# Side-chain replacements in a minibinder against a Nannocystis hemerythrin domain

Target, a hemerythrin domain-containing protein from Nannocystis (possibly one domain of it): MASIVDHLREEHERLRHSVRCLYSIAAGVDPQQQFYQLLCQYTAYARAEERILYSYMLHVRHLRERAVQGLEEHEQLDALFCRAEQTPCGCARWNATVRQLCERMSRHLREEERSLFELARTALTGQEAAGLGICFVAERTRVYRDLVHLKETTGPNPR

Starting design, a 75-residue minibinder: MNDERLKEVIELYKETIEALKESNIPEEEKKEMYKYITDFFEGSLKSVEKNPERSLFVLMMALEALKEKVKEKSK

Computed backbone of the complex, before any changes:
């Protein structure tokens, strides 16, 4: 039975792949579509991680500082996504913002893999980790569905 | 009290199983989901002694998520 750490690891690999695709886009590939895919994927991951794992950690004294760090990292990423959304796709400023976003994302994922995953593994029983995994998948799926639905109702590729 | 929280969790498990039984989900998938949900519930109850309030809270949240998943797949 997969744990929340197993699901987060899988999500990190999907995010890492999307970052590589966006960062290495060659001429003729649609960078706006790649950016939108990363935005939806990241947002669903981040909101679910905050609601399910960070929320739990904030109420456990020795885990609280790591959760606060993660929330701060997500706020920084959220701001970079927002800035990129407000910038014409493909211009020099957009390219610089997306480069910064990709670098910050990669660092965030590595920091969690280095510290957060071990803390969660030692703090949770196997059954608790499995239960939180169930919750994480459900929340991520719900948020992703809502994000895609919102885009469909507001028009194609709103940027 | 733990007894009242445990009763709530048991009732939520029963509701989840009833929703699965009444669903339009294909029978082979129902068997797989029934086994998954029941194994998770029973395994979680066996581990509750270590940290009862935390474990029951997580179990309750997970069962609610599973019940919603059953309802969504039934559509």
């Amino acid at each position: 039975m997969a744990s929340i750490v197993d699901h987060l690891r899988e999500e990190h690999e999907r995010l890492r792949h999307s970052v590589r695709c966006l960062y290495s886009i060659a001429a003729g590939v649609d960078p706006q579509q790649q950016f939108y895919q990363l935005l939806c994927q990241y947002t669903a991951y981040a909101r679910a991680e905050e609601r399910i794992l960070y929320s739990y950690m904030l109420h456990v004294r020795h885990l609280r500082e790591r959760a606060v760090q993660g929330l701060e990292e997500h706020e920084q990423l959220d701001a970079l996504f927002c800035r990129a959304e407000q910038t014409p796709c493909g211009c020099a400023r957009w390219n610089a913002t997306v480069r910064q976003l990709c670098e910050r994302m990669s660092r965030h994922l590595r920091e969690e893999e280095r510290s957060l995953f071990e803390l969660a593994r030692t703090a949770l029983t196997g059954q608790e980790a499995a239960g939180l995994g169930i919750c994480f998948v459900a929340e991520r799926t719900r948020v992703y569905r809502d994000l895609v639905h919102l885009k469909e109702t507001t028009g194609p590729n709103p940027r | 009290m733990n007894d009242e929280r445990l009763k709530e969790v048991i009732e939520l498990y029963k509701e989840t199983i009833e929703a699965l039984k009444e669903s339009n989900i294909p029978e082979e998938e129902k068997k797989e989901m029934y086994k998954y949900i029941t194994d998770f519930f029973e395994g979680s109850l066996k581990s509750v002694e270590k940290n009862p309030e935390r474990s029951l809270f997580v179990l309750m949240m997970a069962l609610e998520a599973l019940k919603e998943k059953v309802k969504e797949k039934s559509k």

The site is mostly helical. Target Ala130, Gly131, Leu132, Ile134 and Cys135 form a largely nonpolar patch, accompanied by Met1, Tyr56, Gln127, Glu128 and Arg145. The binder meets it with helices 2 and 3, and every replaced residue below is the binder's. All structures and binding effects are model predictions, so experiments might show something different.

## Val58 to Ile

Val58, in helix 3, rests against target Glu128, Gly131 and Leu132. Compared with the starting design, Ile is predicted to enhance affinity. It keeps the same partners, and its extra carbon probably fills the space between them more fully. This mutant becomes the working design.

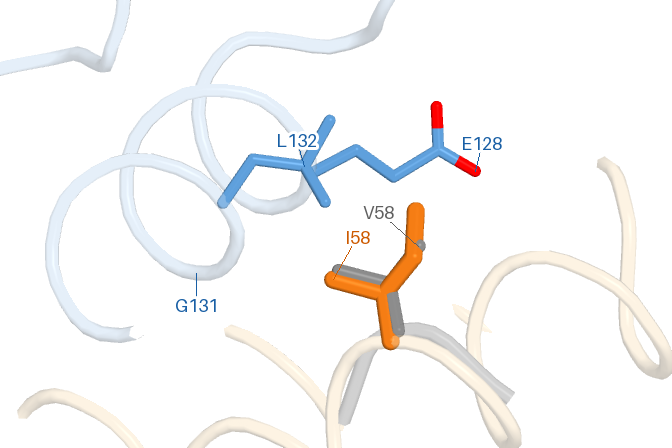
Val58 to Ile beside target Glu128, Gly131 and Leu132, with the old side chain gray, the new one orange and target residues blue. Throughout, dashed lines are the polar contacts of just the one model drawn; the description keeps to bonds found in a majority of the models.

## Tyr36 to Lys, Arg54 to Lys, Ile58 to Val

Tyr36, in helix 2, covers target Met1 and Ile134. Arg54, in helix 3, hydrogen-bonds to target Tyr56 and the Ala123 backbone and forms a salt bridge with Glu128. Ile58 sits over target Gly131. Together, the replacements greatly hinder predicted binding and are dropped. Lys36 only grazes Met1, Lys54 merely leans on Tyr56, and binder Ser44 loses its backbone hydrogen bond to target Gln127. Weakened nonpolar and polar contacts may both contribute.

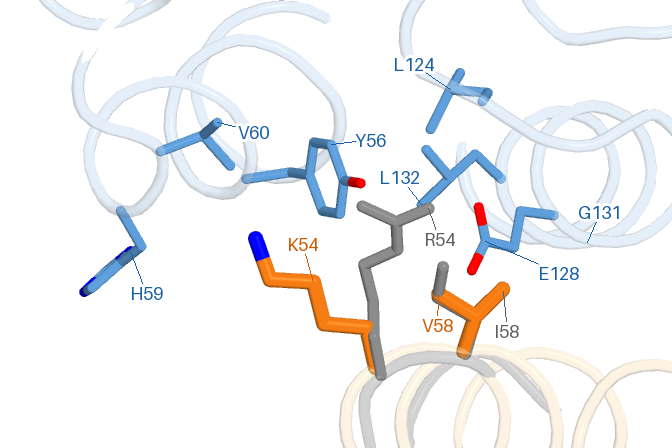
Arg54 to Lys and Ile58 to Val, with target residues including Tyr56, Glu128, Gly131 and Leu132.

## Arg54 to Lys

Here only Arg54, the partner of target Tyr56, Ala123 and Glu128, changes. Judged against the working design, Lys confers essentially no change in computed binding. It reproduces the hydrogen bonds and salt bridge, so either long, positive side chain seems to serve, and Lys54 alone cannot explain the previous loss. Arg stays.

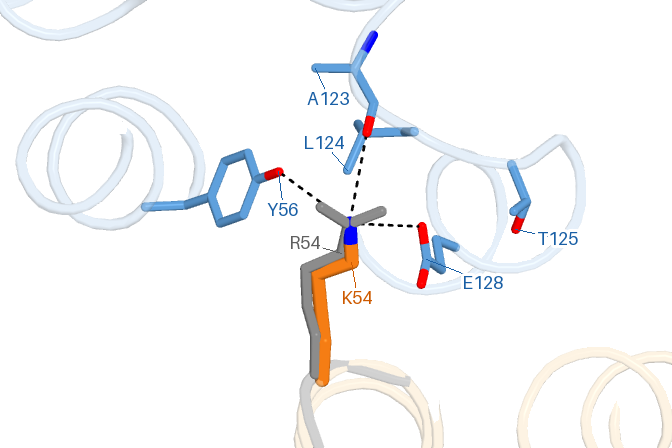
Arg54 to Lys among target Tyr56, Ala123 and Glu128.

## Ser47 to Thr, Ile58 to Gly

Ser47, in helix 2, touches target Gln127, while Ile58 fills the space by Gly131 and Leu132. According to the prediction, this mutant binds far worse than the working design. No reliable bound arrangement emerges. Gly removes the nonpolar side chain and tends to destabilize helices, making it the likelier cause, though Thr is not tested separately. Neither is kept.

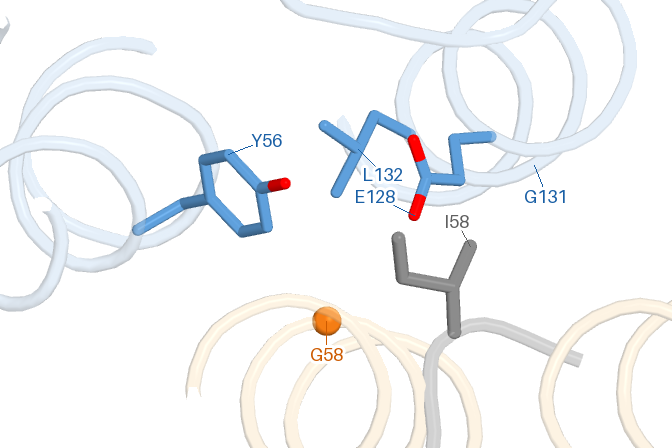
Ile58 to Gly near target Glu128, Gly131 and Leu132.

## Ser55 to Trp

Ser55, in helix 3, hydrogen-bonds to target Glu128. Carrying Trp, the binder is predicted to be weaker than the working design. The ring lies against Glu128 and Leu132, but the binder shifts, and its Ser44 and Ser47 let go of target Gln127. Making room for the ring apparently costs more than it gains, and Ser stays.

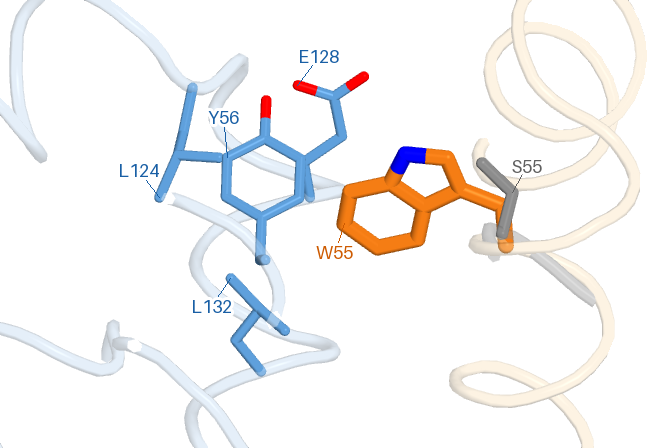
Ser55 to Trp near target Glu128 and Leu132, with the old binder superimposed on the new pose.

## Phe40 to Leu, Asn51 to Glu, Glu72 to Gln

Phe40, in helix 2, spans target Met1, Ala130, Gly131 and Ile134. Loop residue Asn51 brushes target Glu128, and Glu72, in helix 3, pairs with target Arg145. The combination is predicted to reduce affinity sharply and is discarded. The binder's placement becomes uncertain. Losing the broad ring or bringing an acid near Glu128 could be responsible.

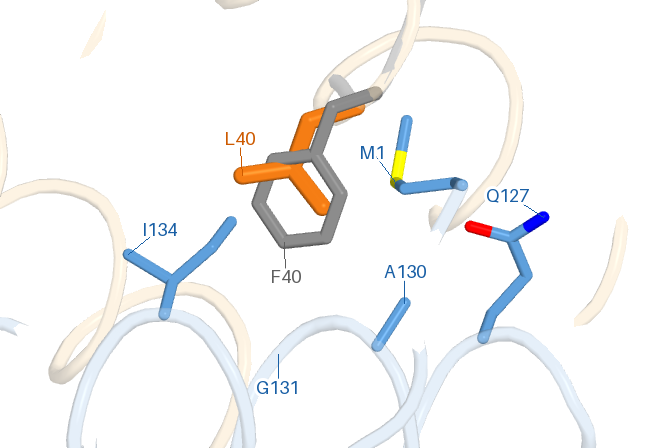
Phe40 to Leu beside target Met1, Ala130, Gly131 and Ile134.

## Ala65 to Phe, Glu72 to Trp

Ala65, in helix 3, lightly touches target Ile134 and Ala138, and Glu72 has its salt bridge to Arg145. For this binder, the pair severely hinders modelled binding. Phe65 reaches target Cys135 and Ala138, and Trp72 lies against Arg145 with no salt bridge. The rings may be too bulky here, although the contacts do not establish a cause. Both are set aside.

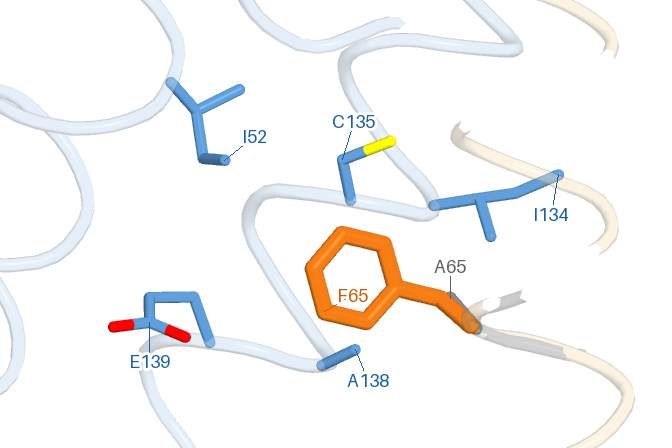
Ala65 to Phe near target Ile134, Cys135 and Ala138.

## Tyr36 to Leu, Phe40 to Tyr, Ser44 to Gln

Along helix 2, Tyr36 and Phe40 share target Met1 and Ile134, and Ser44 hydrogen-bonds to target Gln127. Judged against the working design, these replacements confer greatly diminished predicted binding. The mutant has no dependable docking position and is dropped. Reshaping successive turns together may spoil the helix's fit, but no single replacement can be blamed.

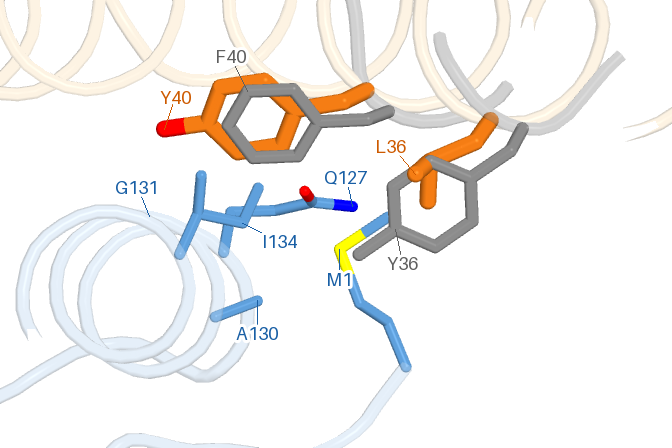
Phe40 to Tyr and Tyr36 to Leu, with target Met1, Gln127, Gly131 and Ile134.

## Phe40 to His

Phe40 lies across the patch around target Gly131. According to the prediction, the His mutant binds worse than the working design. His40 gains a hydrogen bond to target Gln127 but leaves Gly131, while binder Ser44 and Ser47 lose Gln127. A smaller, more polar ring probably covers this patch less well. Phe is retained.

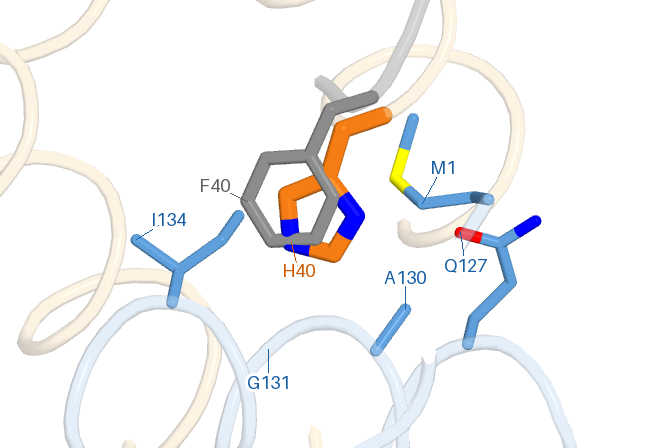
Phe40 to His among target Met1, Gln127, Gly131 and Ile134.

## Tyr36 to His, Phe40 to Tyr, Ala65 to Lys

Tyr36 and Phe40 both contact target Met1 and Ile134, while Ala65 skims Ile134 and Ala138. With these replacements, the binder is expected to be weaker than the working design. Tyr40 keeps all of Phe's partners, but His36 loses Ile134, Lys65 brings a charge against target Cys135 and Ala138, and Ser44 loses its backbone bond to Gln127. Poorer nonpolar matching at 36 or 65 is a plausible reason. The mutant is not kept.

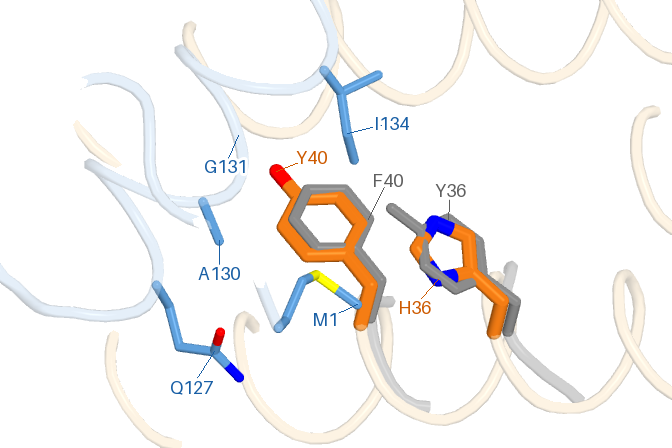
Phe40 to Tyr and Tyr36 to His, with target Met1, Ala130, Gly131 and Ile134.

## Phe40 to Tyr, Leu59 to Met

Phe40 covers target Met1, Ala130, Gly131 and Ile134, whereas Leu59, in helix 3, makes no lasting target contact. Compared with the working design, the pair is predicted to enhance affinity. Tyr40 holds all but Ala130, Met59 stays off the target, and Ser44 loses its backbone bond to Gln127. These contacts do not explain the gain, which cannot be assigned to either replacement. Both enter the working design.

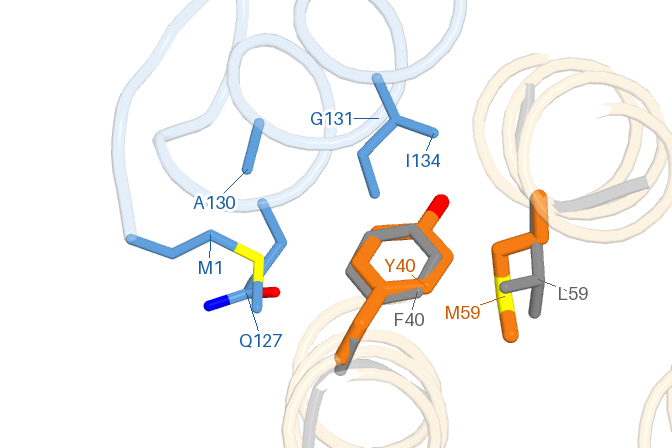
Phe40 to Tyr and Leu59 to Met, with target Met1, Gly131 and Ile134.

## Ala62 to Trp

Ala62, in helix 3, sits against target Gly131 and Ile134. In the model, Trp hinders binding drastically, leaving no trustworthy complex. The helices probably approach too closely here to admit a large ring. Ala stays.

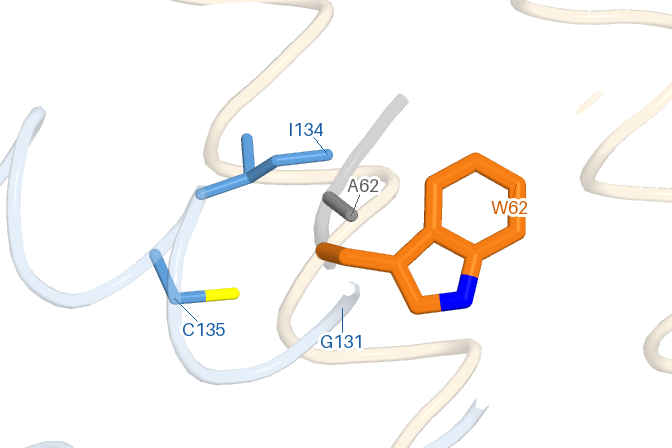
Ala62 to Trp beside target Gly131, Ile134 and Cys135.

## Gly43 to Gln, Ser44 to Leu, Ile58 to Asn

Gly43, in helix 2, grazes target Gln127, Ser44 hydrogen-bonds to it, and Ile58 contacts target Glu128, Gly131 and Leu132. Against the working design, the set confers much poorer computed binding and is dropped. The binder cannot be placed with confidence. Leu cannot make Ser's side-chain hydrogen bond and Asn is polar for a largely nonpolar spot, so either may contribute.

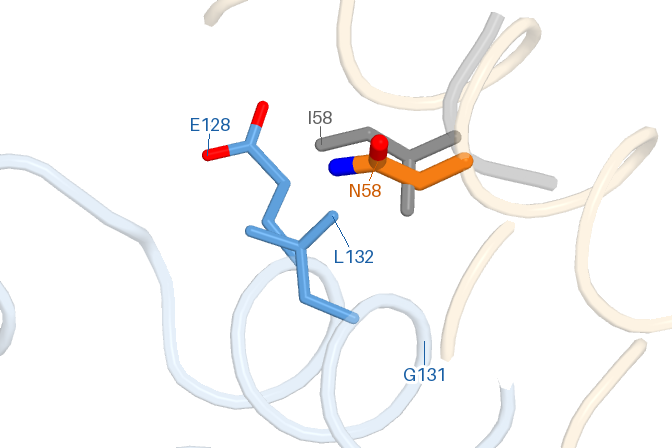
Ile58 to Asn near target Glu128, Gly131 and Leu132, with the mutant superimposed on the earlier design's pose.

## Ile17 to Leu

Ile17, in helix 1, has no steady contact with the target. According to the prediction, the Leu mutant binds much as the working design does. Binder Ser47 slips off target Gln127, but Leu17 remains outside the interface, where a conservative swap plausibly matters little. Ile is retained.

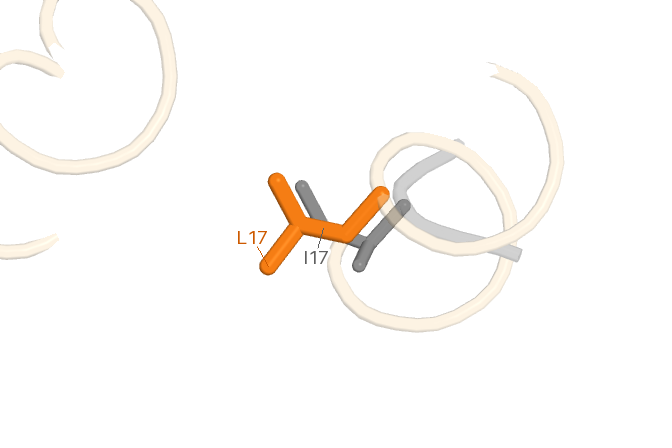
Ile17 to Leu, with no target residue near enough to draw.

## Ile58 to Lys

Ile58 nestles among target Glu128, Gly131 and Leu132. Carrying Lys, the binder is predicted to be far weaker than the working design, and its position is unresolved. Although Glu128 offers an opposite charge, this spot seems to need nonpolar bulk, and burying an amine is costly. Ile stays.

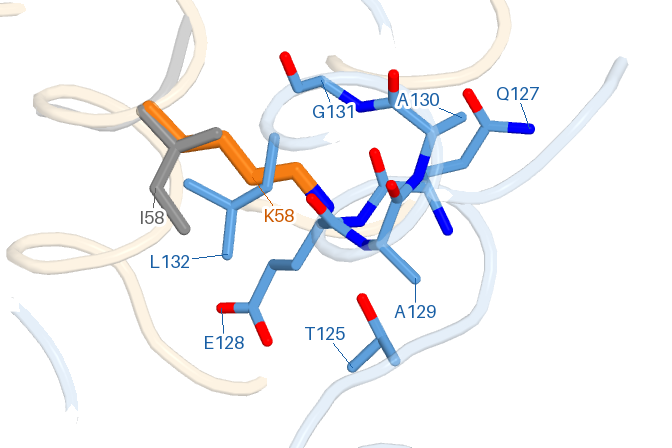
Ile58 to Lys near target Glu128, Gly131 and Leu132, with the mutant overlaid on the earlier design's pose.

## Asp3 to Glu, Ser47 to Asp, Glu72 to Arg

Asp3, in helix 1, is away from the interface, Ser47 touches target Gln127, and Glu72 pairs with target Arg145. Compared with the working design, the combination is predicted to enhance affinity. Glu3 stays clear of the target, while Asp47 gains a hydrogen bond to target Thr125. That bond may help, but nothing isolates it. The gain comes despite like charges meeting (Asp47 near target Glu128, Arg72 against Arg145) and binder Ser55 losing its bond to Glu128. All three join the working design.

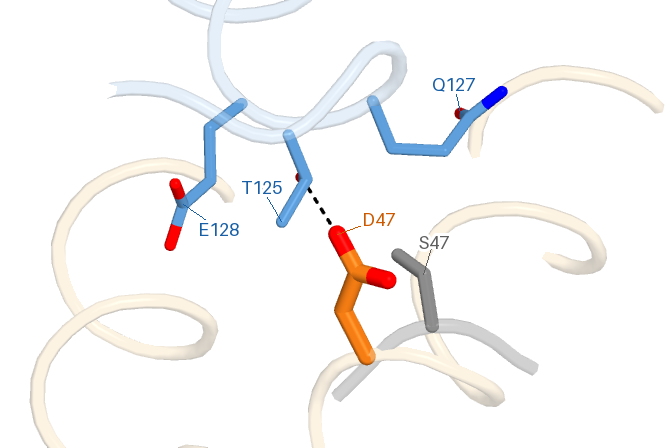
Ser47 to Asp beside target Thr125, Gln127 and Glu128.

## Gly43 to Glu, Arg54 to Ala, Arg72 to Val

Gly43 brushes target Gln127, Arg54 bonds to target Tyr56, Ala123 and Glu128, and Arg72 leans on target Arg145. For this binder, the replacements hinder predicted binding. Glu43 now rests on Gln127, but Ala54 and Val72 scarcely reach Glu128 and Arg145, respectively. Losing the polar network at 54 is the likeliest cause, though it is not isolated. None is kept.

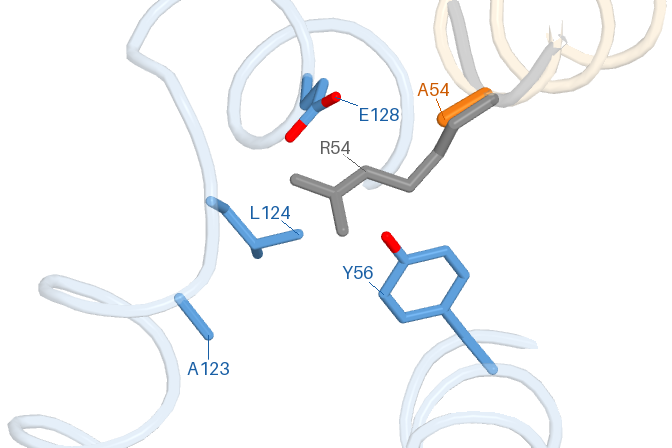
Arg54 to Ala near target Tyr56, Ala123 and Glu128.

## Arg72 to Asn

Arg72 lies against the like-charged target Arg145. Judged against the working design, Asn confers no appreciable change in modelled binding. It makes no steady target contact, suggesting that this interaction matters little, or that lost packing and relieved repulsion cancel. Arg stays.

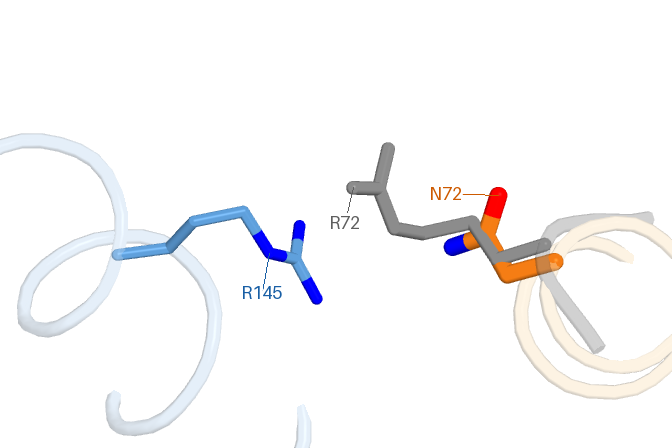
Arg72 to Asn near target Arg145.

## The final design and what the target favors

The best design carries Glu3, Tyr40, Asp47, Ile58, Met59 and Arg72. It is predicted to bind far better than the starting design, with a confidently modelled interface.

Final sequence: MNEERLKEVIELYKETIEALKESNIPEEEKKEMYKYITDYFEGSLKDVEKNPERSLFIMMMALEALKEKVKRKSK

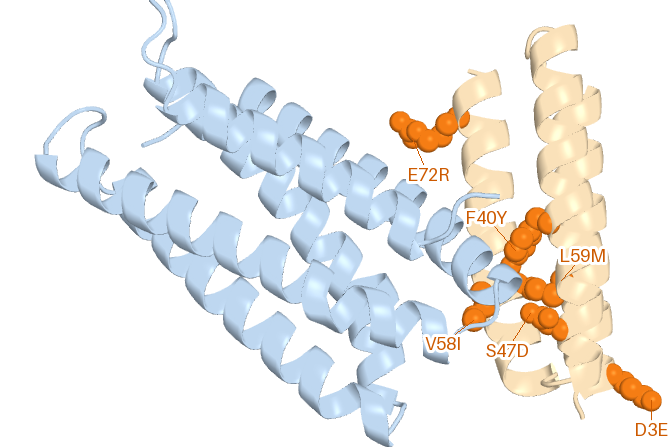
The whole final complex, with the target pale blue, the binder pale orange and side chains that differ from the start as orange spheres.

The predictions favor close nonpolar coverage of target Gly131, Leu132 and Ile134. On the binder, that means Ile at 58, a small residue such as Ala at 62, and Tyr or Phe at 40. Tyr36, Met61 and Leu66 complete the cover over target Met1, Cys135 and Ile134, though none is tested alone.

Around this patch, they favor Arg or Lys at binder position 54, reaching target Tyr56, Ala123 and Glu128. The best design also hydrogen-bonds through Ser44 to target Gln127 and through Asp47 to target Thr125. Position 72 appears tolerant and needs no salt bridge to target Arg145.

The predictions disfavor Trp at 55 or 62, His at 40 and Lys at 58. Mutants that put Gly or Asn at 58, enlarge Ala65, or replace Tyr36 or Ser44 also fare worse, though always in company with other replacements.